# Mutating a minibinder against a Bacteroides glycosyltransferase

The target was a glycosyltransferase family 2 protein from Bacteroides thetaiotaomicron, possibly a single domain of it. Its site combined an exposed strand edge, a hydrophobic helical patch and a helix rich in lysine and arginine. Nothing was measured in a lab: all structures and outcomes were computed.

Target sequence: MPEITVLMPVRNGEKYIKDAINSVLRQTLTDFELLIIDDGSTDRTVEIIQGYTDQRIRLEKREHQFIPNLNEGIKLASAPYIARMDADDIMHTERLRIQLKRMKKKSGYHSMRHVG

Starting binder, 71 residues: MKKLKEEKEPYEDEDGDKYYEIWKKGDNKIIYEDGYYYVFYKDKNGKEKVVILNKKQFERFKEVIEKLLEQ

Predicted starting complex, target first:
Amino acid sequence: MPEITVLMPVRNGEKYIKDAINSVLRQTLTDFELLIIDDGSTDRTVEIIQGYTDQRIRLEKREHQFIPNLNEGIKLASAPYIARMDADDIMHTERLRIQLKRMKKKSGYHSMRHVG
Amino acid sequence: MKKLKEEKEPYEDEDGDKYYEIWKKGDNKIIYEDGYYYVFYKDKNGKEKVVILNKKQFERFKEVIEKLLEQ
């Protein structure tokens, strides 16, 4: 089970989705899920995503009128740690490693595992 | 930043990294560190989850965040 899910909603992102995905795949932390939620794209967005063979990528397609929202992504995520990322952004190479380390130091997750 | 003098002092972890606890109720909390908001909460199964948002996302999703923290 991955420790962190990168949550990336997208709609009609053909011009930028490839760069966004590649920036996540280049992270120094390698044990993650990239959860992409397609909100009814009508351009080449889904085709581009489906061209990737990396097993860390998980594509969930939604029908029209669904606006990408945080709550649905949280329910679908496999990991307890969720990093929200816009599909038109580039993720800093060290973001996931640093943020995972920082979350564990603040220890809500760690404390719950030991107590529970 | 207008009321820096009145803001709570940051916490410091073991490595000297500073963070702010901007809200807390029970086991749920919001921490700000280095440009990101970390929303710690328990899901319906009692498992702790953390959602990490930048400032723009944190403002956009305030209603969702409030509902997560009130569960």
């Amino acid at each position: 089970m991955p420790e962190i899910t990168v949550l990336m909603p997208v709609r009609n992102g053909e011009k930028y989705i490839k760069d966004a995905i590649n920036s996540v795949l280049r992270q120094t932390l390698t044990d993650f899920e990239l959860l992409i939620i397609d909100d009814g794209s009508t351009d080449r967005t889904v085709e581009i995503i489906q061209g990737y063979t990396d097993q860390r990528i998980r594509l969930e397609k939604r029908e029209h009128q669904f606006i990408p929202n945080l709550n649905e992504g949280i329910k679908l995520a496999s990991a307890p740690y969720i990093a929200r990322m816009d599909a038109d952004d580039i993720m800093h190479t060290e973001r996931l490693r640093i943020q995972l380390k920082r979350m564990k130091k603040k220890s809500g997750y760690h404390s719950m595992r030991h107590v529970g | 930043m207008k009321k820096l003098k009145e803001e709570k002092e940051p916490y410091e972890d073991e490595d000297g990294d500073k963070y702010y606890e901007i809200w807390k109720k029970g086991d749920n909390k919001i921490i700000y560190e280095d440009g990101y908001y970390y929303v710690f909460y328990k899901d319906k199964n009692g498992k702790e989850k953390v959602v990490i948002l930048n400032k723009k996302q944190f403002e956009r999703f305030k209603e969702v965040i409030e509902k997560l923290l009130e569960q």

The binder's fifth strand paired with the target's backbone at P80, I82 and R84. The binder's helix lay against target L70 and I74, while its sheet faced the basic helix. Each design was made from the running best and compared with it. Below, residues are the binder's unless marked as the target's.

## Design 1: V51I, I52L

On the pairing strand, V51 touched target L70 and I74, and I52 touched target Q99 and M103. Predicted affinity was lower. I51 traded target L70 for I82, and L52 traded target M103 for A83 while keeping its backbone hydrogen bonds. Leucine, lacking isoleucine's β-branch, may have suited this strand position less well.

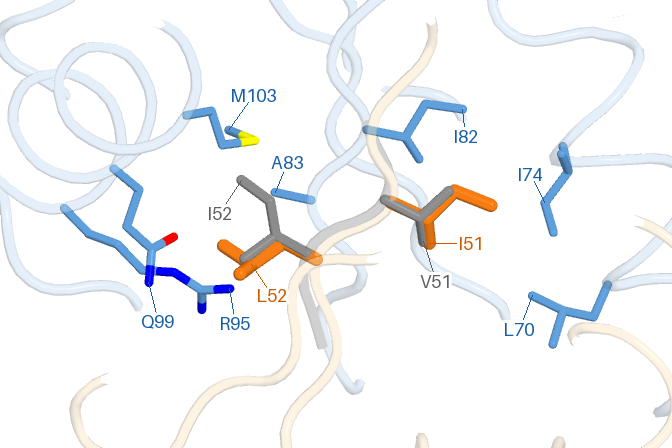
V51I and I52L near target I74, I82 and Q99, with old side chains gray, new ones orange and target residues blue. Only one of the repeated predictions is pictured each time, with dashes for its possible hydrogen bonds; the description keeps to bonds found in a majority of the models.

## Design 2: D34A, L53K

Loop residue D34 formed a salt bridge with target R102, and strand residue L53 rested on target L70 and R84. The pair was predicted to destabilize the complex. Alanine gave up the bridge, and lysine put a positive charge beside target R84. Either could have contributed.

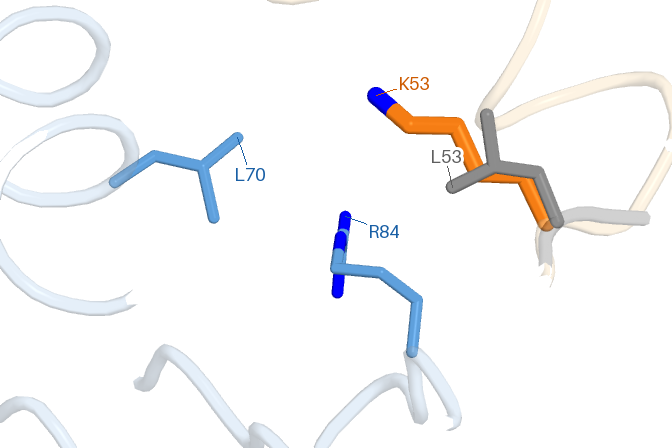
L53K beside target L70 and R84.

## Design 3: Y19E, E33D

In the sheet, Y19 lay against target K106, and E33 bridged to target R102 and K106. Predicted binding was essentially unchanged. E19 added a salt bridge to target K106 and D33 kept both bridges, but those from D15 and D34 disappeared, perhaps cancelling the gain.

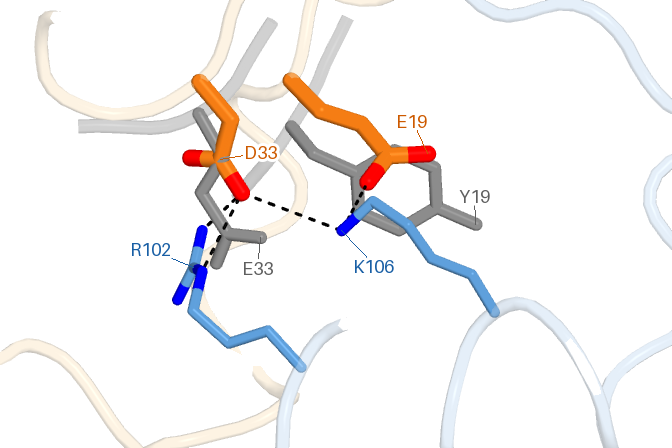
Y19E and E33D with target R102 and K106.

## Design 4: D13L, Y36M

D13, on the first strand, paired with target K105, and Y36, on the fourth, leaned on target R95. Predicted affinity was far lower. Both replacements only grazed the target, and the binder shifted. Losing a charge pair and a broad aromatic face together may have loosened its hold on the basic helix.

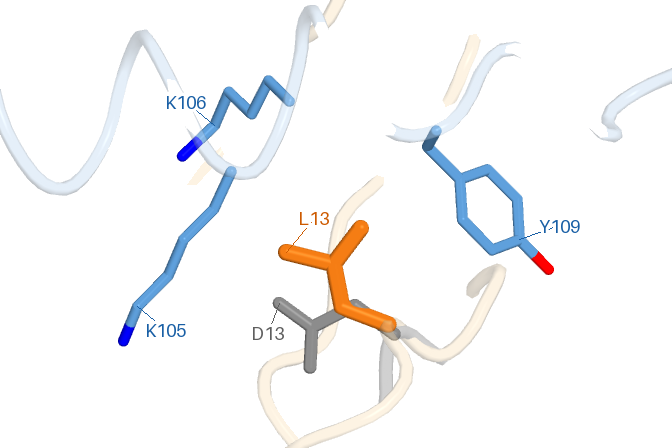
D13L near target K105, K106 and Y109, with the old binder overlaid on the new pose.

## Design 5: E33Q, V51L, F61L

E33 bridged to target R102 and K106, V51 touched target L70 and I74, and helix residue F61 contacted target L70 and R84. Predicted binding improved, and this became the running best.

The binder shifted: Q33 lay against target R102 without salt bridges, L51 contacted target I74 and I82, and L61 retained target L70. D17 also gained a bridge to target R102. The leucines may have fitted the hydrophobic patch better, though no mutation was tested alone.

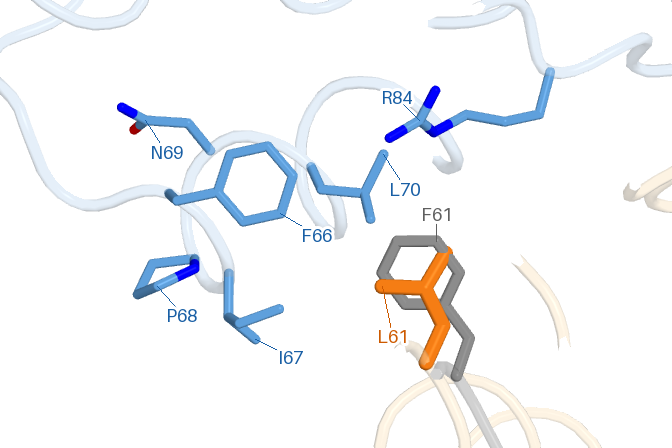
F61L near target I67, L70 and R84.

## Design 6: E9D, E14D

Both positions were in loops, E9 brushing the target's C-terminus and E14 resting on target K105. Predicted affinity stayed about the same. D9 remained peripheral and D14 had no lasting contact, suggesting that neither glutamate's reach mattered much.

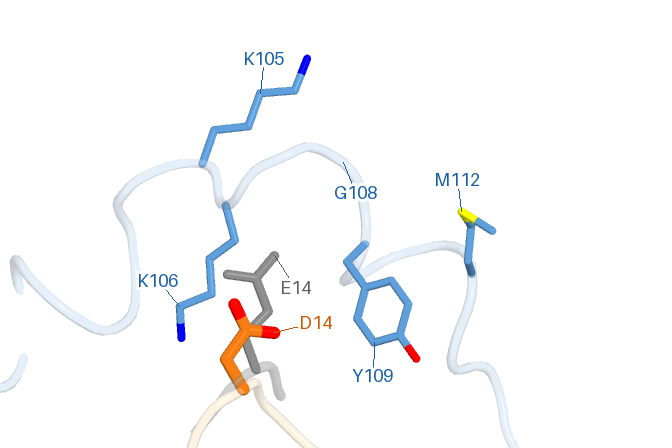
E14D near target K105 and K106.

## Design 7: E14F, Y41Q, Q57M

E14 touched target K105, and sheet residue Y41 grazed target I74 and I82. In the helix, Q57 hydrogen-bonded to target D86 and the backbone of target R84. Predicted binding was reduced. F14 and Q41 made only glancing contacts, and M57 lay on target R84 without hydrogen bonds. Any of the three could have been responsible.

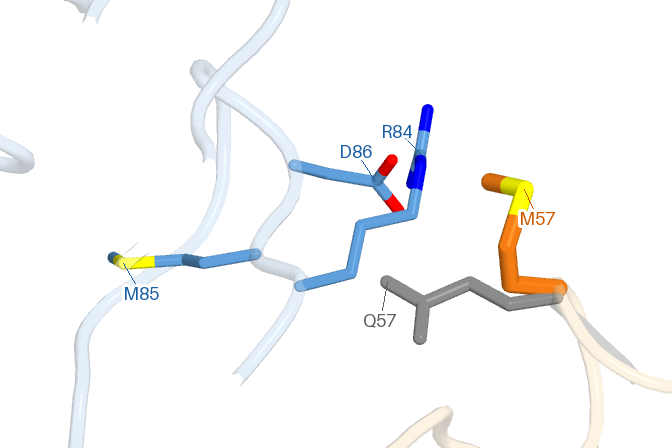
Q57M with target R84, M85 and D86.

## Design 8: D17R, F40V

In the sheet, D17 bridged to target R102, and F40 packed against target M103 and K106. These mutations were predicted to stabilize the complex, and both were carried into the new running best.

R17 sat near the like-charged target R102, V40 scarcely reached target M103, and Y38 regained target Q99. These contacts did not readily explain the gain, although removing the bulky ring may have let the sheet settle.

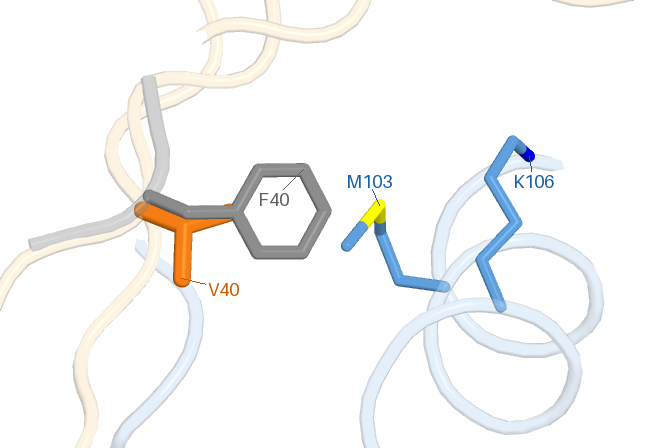
F40V beside target M103 and K106.

## Design 9: K49R, V64L

K49, on the pairing strand, touched target P80, and helix residue V64 touched target I67. There was no clear change in predicted affinity. R49 hydrogen-bonded to the backbone of target I74, A77 and A79, while L64 reached target L70, N71 and I74. Q57 lost its bond to target R84, possibly offsetting these additions.

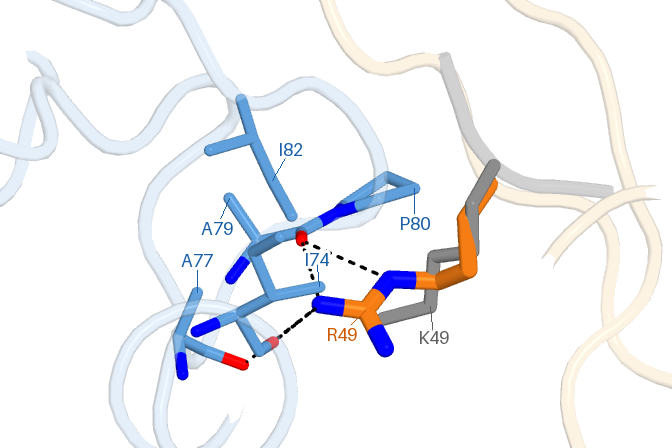
K49R with target I74, A77, A79 and P80.

## Design 10: D34E, K49R

D34 paired with target R102, and K49 rested on target P80. Predicted binding was again unchanged. The longer E34 preserved the salt bridge, and R49 made the same backbone bonds. At an exposed edge, such bonds may merely replace bonds to water.

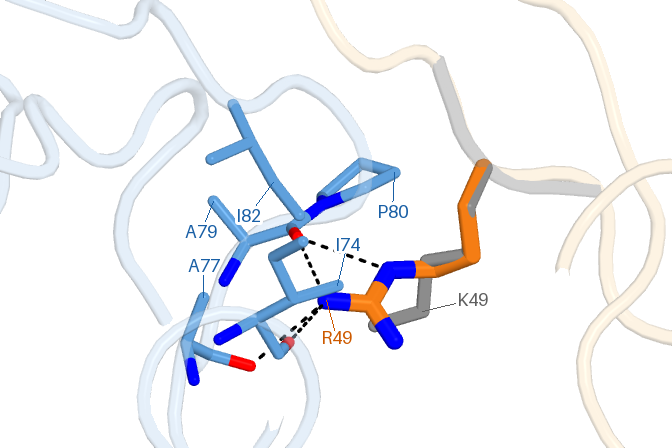
K49R beside target I74, A77 and A79.

## Design 11: I31Y, D34E, K49R

This design repeated the mutations at D34 and K49, partners of target R102 and P80, and added one at sheet residue I31, which had no lasting contact. The complex was predicted to be about as stable. E34 and R49 behaved as before. Y31 reached target K106 while Y38 lost target Q99, perhaps an even exchange.

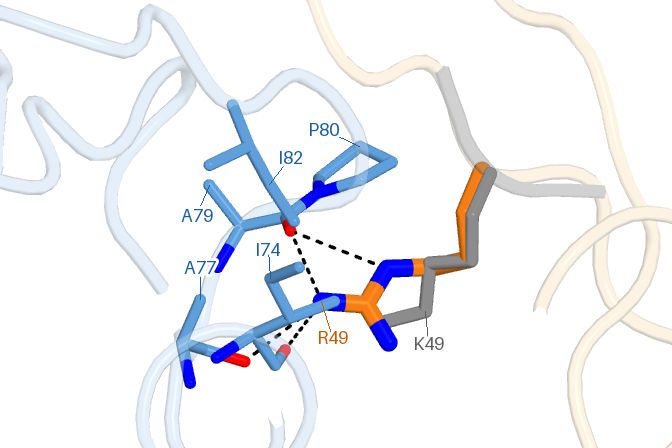
K49R near target A77, A79 and P80.

## Design 12: Q33R, E48F, L53A

Q33 grazed target R102, E48 on the pairing strand grazed target P80, and L53 lay on target R84. Predicted affinity held steady. R33 packed against target R102 despite their like charges, while F48 and A53 made little contact. Position 53 apparently did not need a large side chain here.

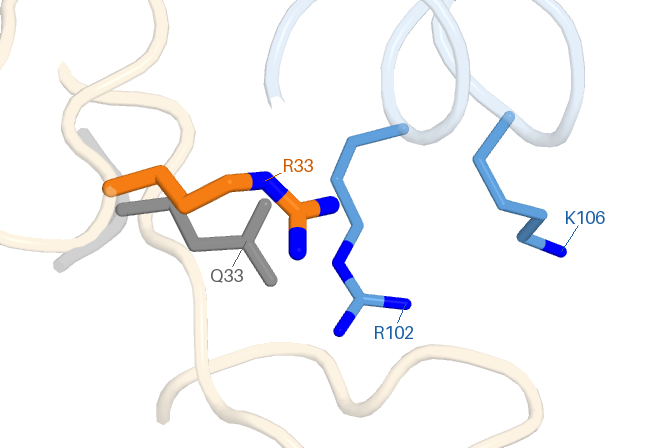
Q33R with target R102 and K106.

## Design 13: E14N, I52L

E14 touched target K105, and I52 combined strand pairing with packing on target Q99. Predicted binding was sharply reduced. N14 barely reached the target. L52 kept its backbone bonds and added target A83 and M103, but Y36 lost target R95 and Y38 lost target Q99. I52L had now appeared in two weaker predictions, suggesting that its shape disturbed the interface, though it was never isolated.

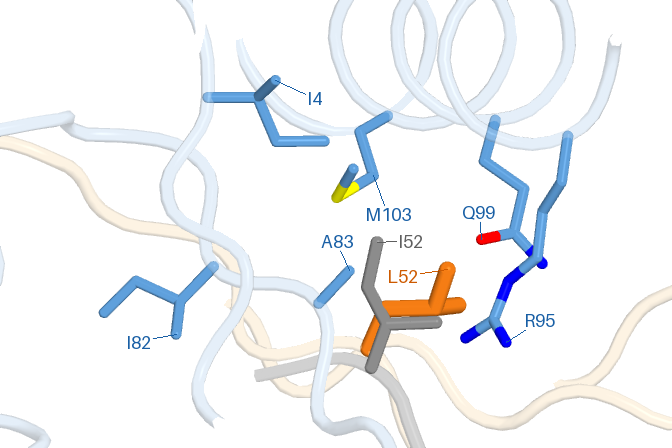
I52L near target A83, R95, Q99 and M103.

## Design 14: V40M, L53Q, Q57Y

V40 brushed target M103, L53 lay on target R84, and Q57 hydrogen-bonded to target R84 and D86. The combination was predicted to destabilize the complex strongly. M40 packed on target M103 and Q53 bonded to target R84, but Y57 lay against target D86 without either hydrogen bond. Added bulk at 40 or 57 may have hindered a close fit.

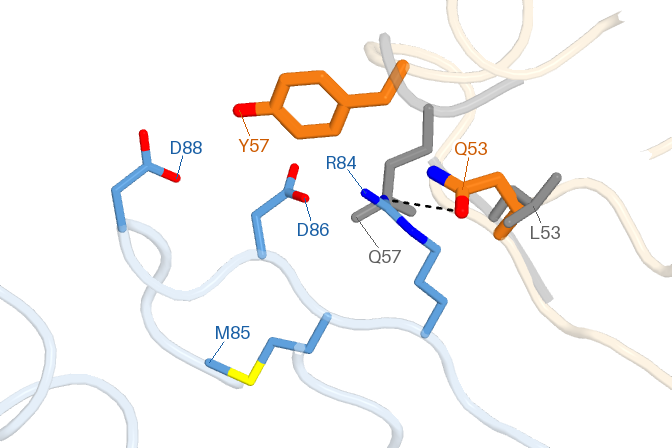
L53Q and Q57Y with target R84, M85 and D86.

## Design 15: Y20W, K49R

Sheet residue Y20 had no persistent target contact, and K49 touched target P80. Predicted affinity was similar. W20 stayed out of the interface and R49 formed its usual backbone bonds, further suggesting that these added little.

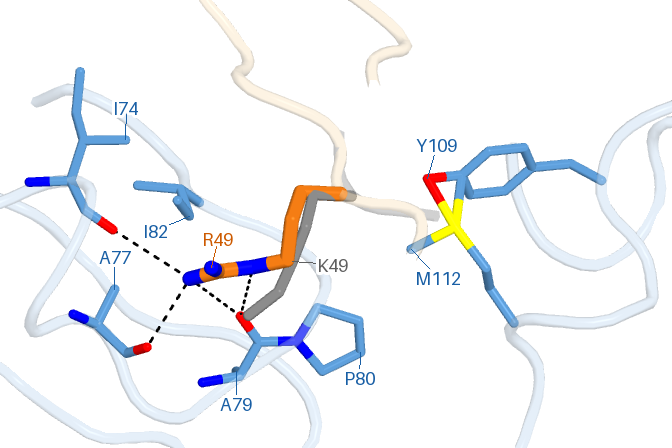
K49R with target I74, A77, A79 and P80.

## Design 16: R17Q, Y41E, V64N

R17 sat near target R102, Y41 grazed target I74 and I82, and V64 packed on target I67. Predicted affinity fell. Q17 and E41 made no lasting contacts, N64 met target L70, and L61 lost that residue. Polar groups at 41 and 64 probably suited the hydrophobic patch poorly.

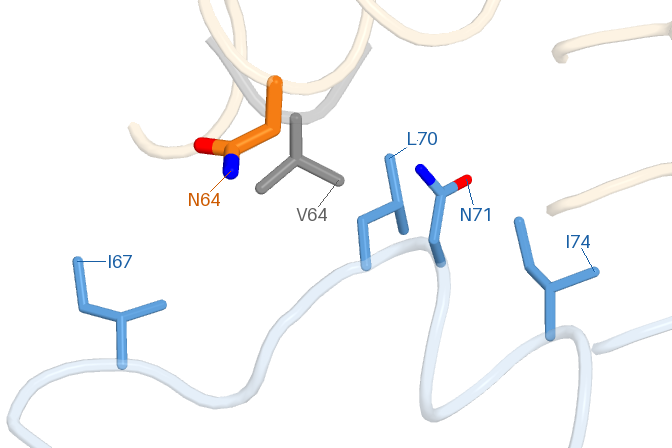
V64N near target I67, L70, N71 and I74.

## Design 17: Q57M, L61Q, K67Q

In the helix, Q57 bonded to target R84 and D86, L61 touched target L70, and K67 had no stable contact. Predicted binding was about the same. M57 packed along target R84 to D86, Q61 kept target L70 and bonded to target R84, and Q67 bonded to target N71. These contacts may have compensated for Q57's lost hydrogen bonds.

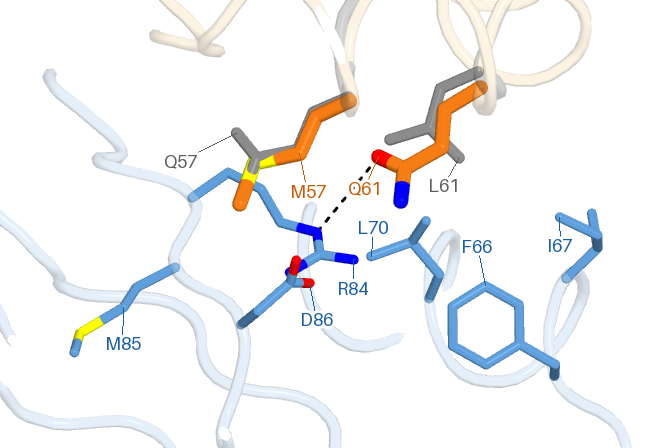
Q57M and L61Q with target L70, R84, M85 and D86.

## The resulting binder

Design 8 was the overall best, carrying D17R, E33Q, F40V, V51L and F61L. Its modelled interface was confident, and its predicted affinity was higher than the starting binder's.

Final sequence: MKKLKEEKEPYEDEDGRKYYEIWKKGDNKIIYQDGYYYVVYKDKNGKEKVLILNKKQFERLKEVIEKLLEQ

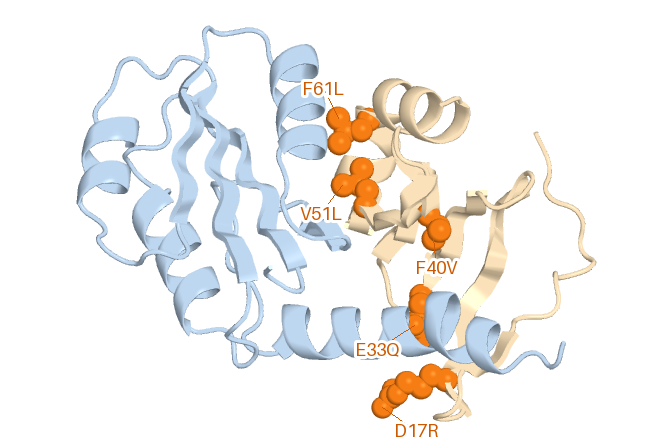
The final complex, with the target pale blue, the binder pale orange and mutated side chains as orange spheres.

## What this target wants

The predictions favored a binder anchored by backbone pairing from V50 and I52 to target P80, I82 and R84, preferably with isoleucine at 52. Aliphatic side chains at 51, 61, 64 and 68 suited the patch formed by target I67, L70, I74 and I82, though glutamine at 61 was tolerated in one combination.

Against the basic helix, the best model kept Y36 on target R95, Y38 on target Q99 and M103, a small valine at 40, and acidic residues at 15 and 34 facing target K101 and R102. At the strand's far end, Q57 bonded to target R84 and D86, and K56 paired with target D86.

The predictions argued against leucine at 52, lysine or glutamine at 53, tyrosine at 57, asparagine at 64, polar replacements for Y41, and losing D13 and Y36 together, although all were tested only in combinations. Extra salt bridges or edge hydrogen bonds did not reliably raise predicted affinity.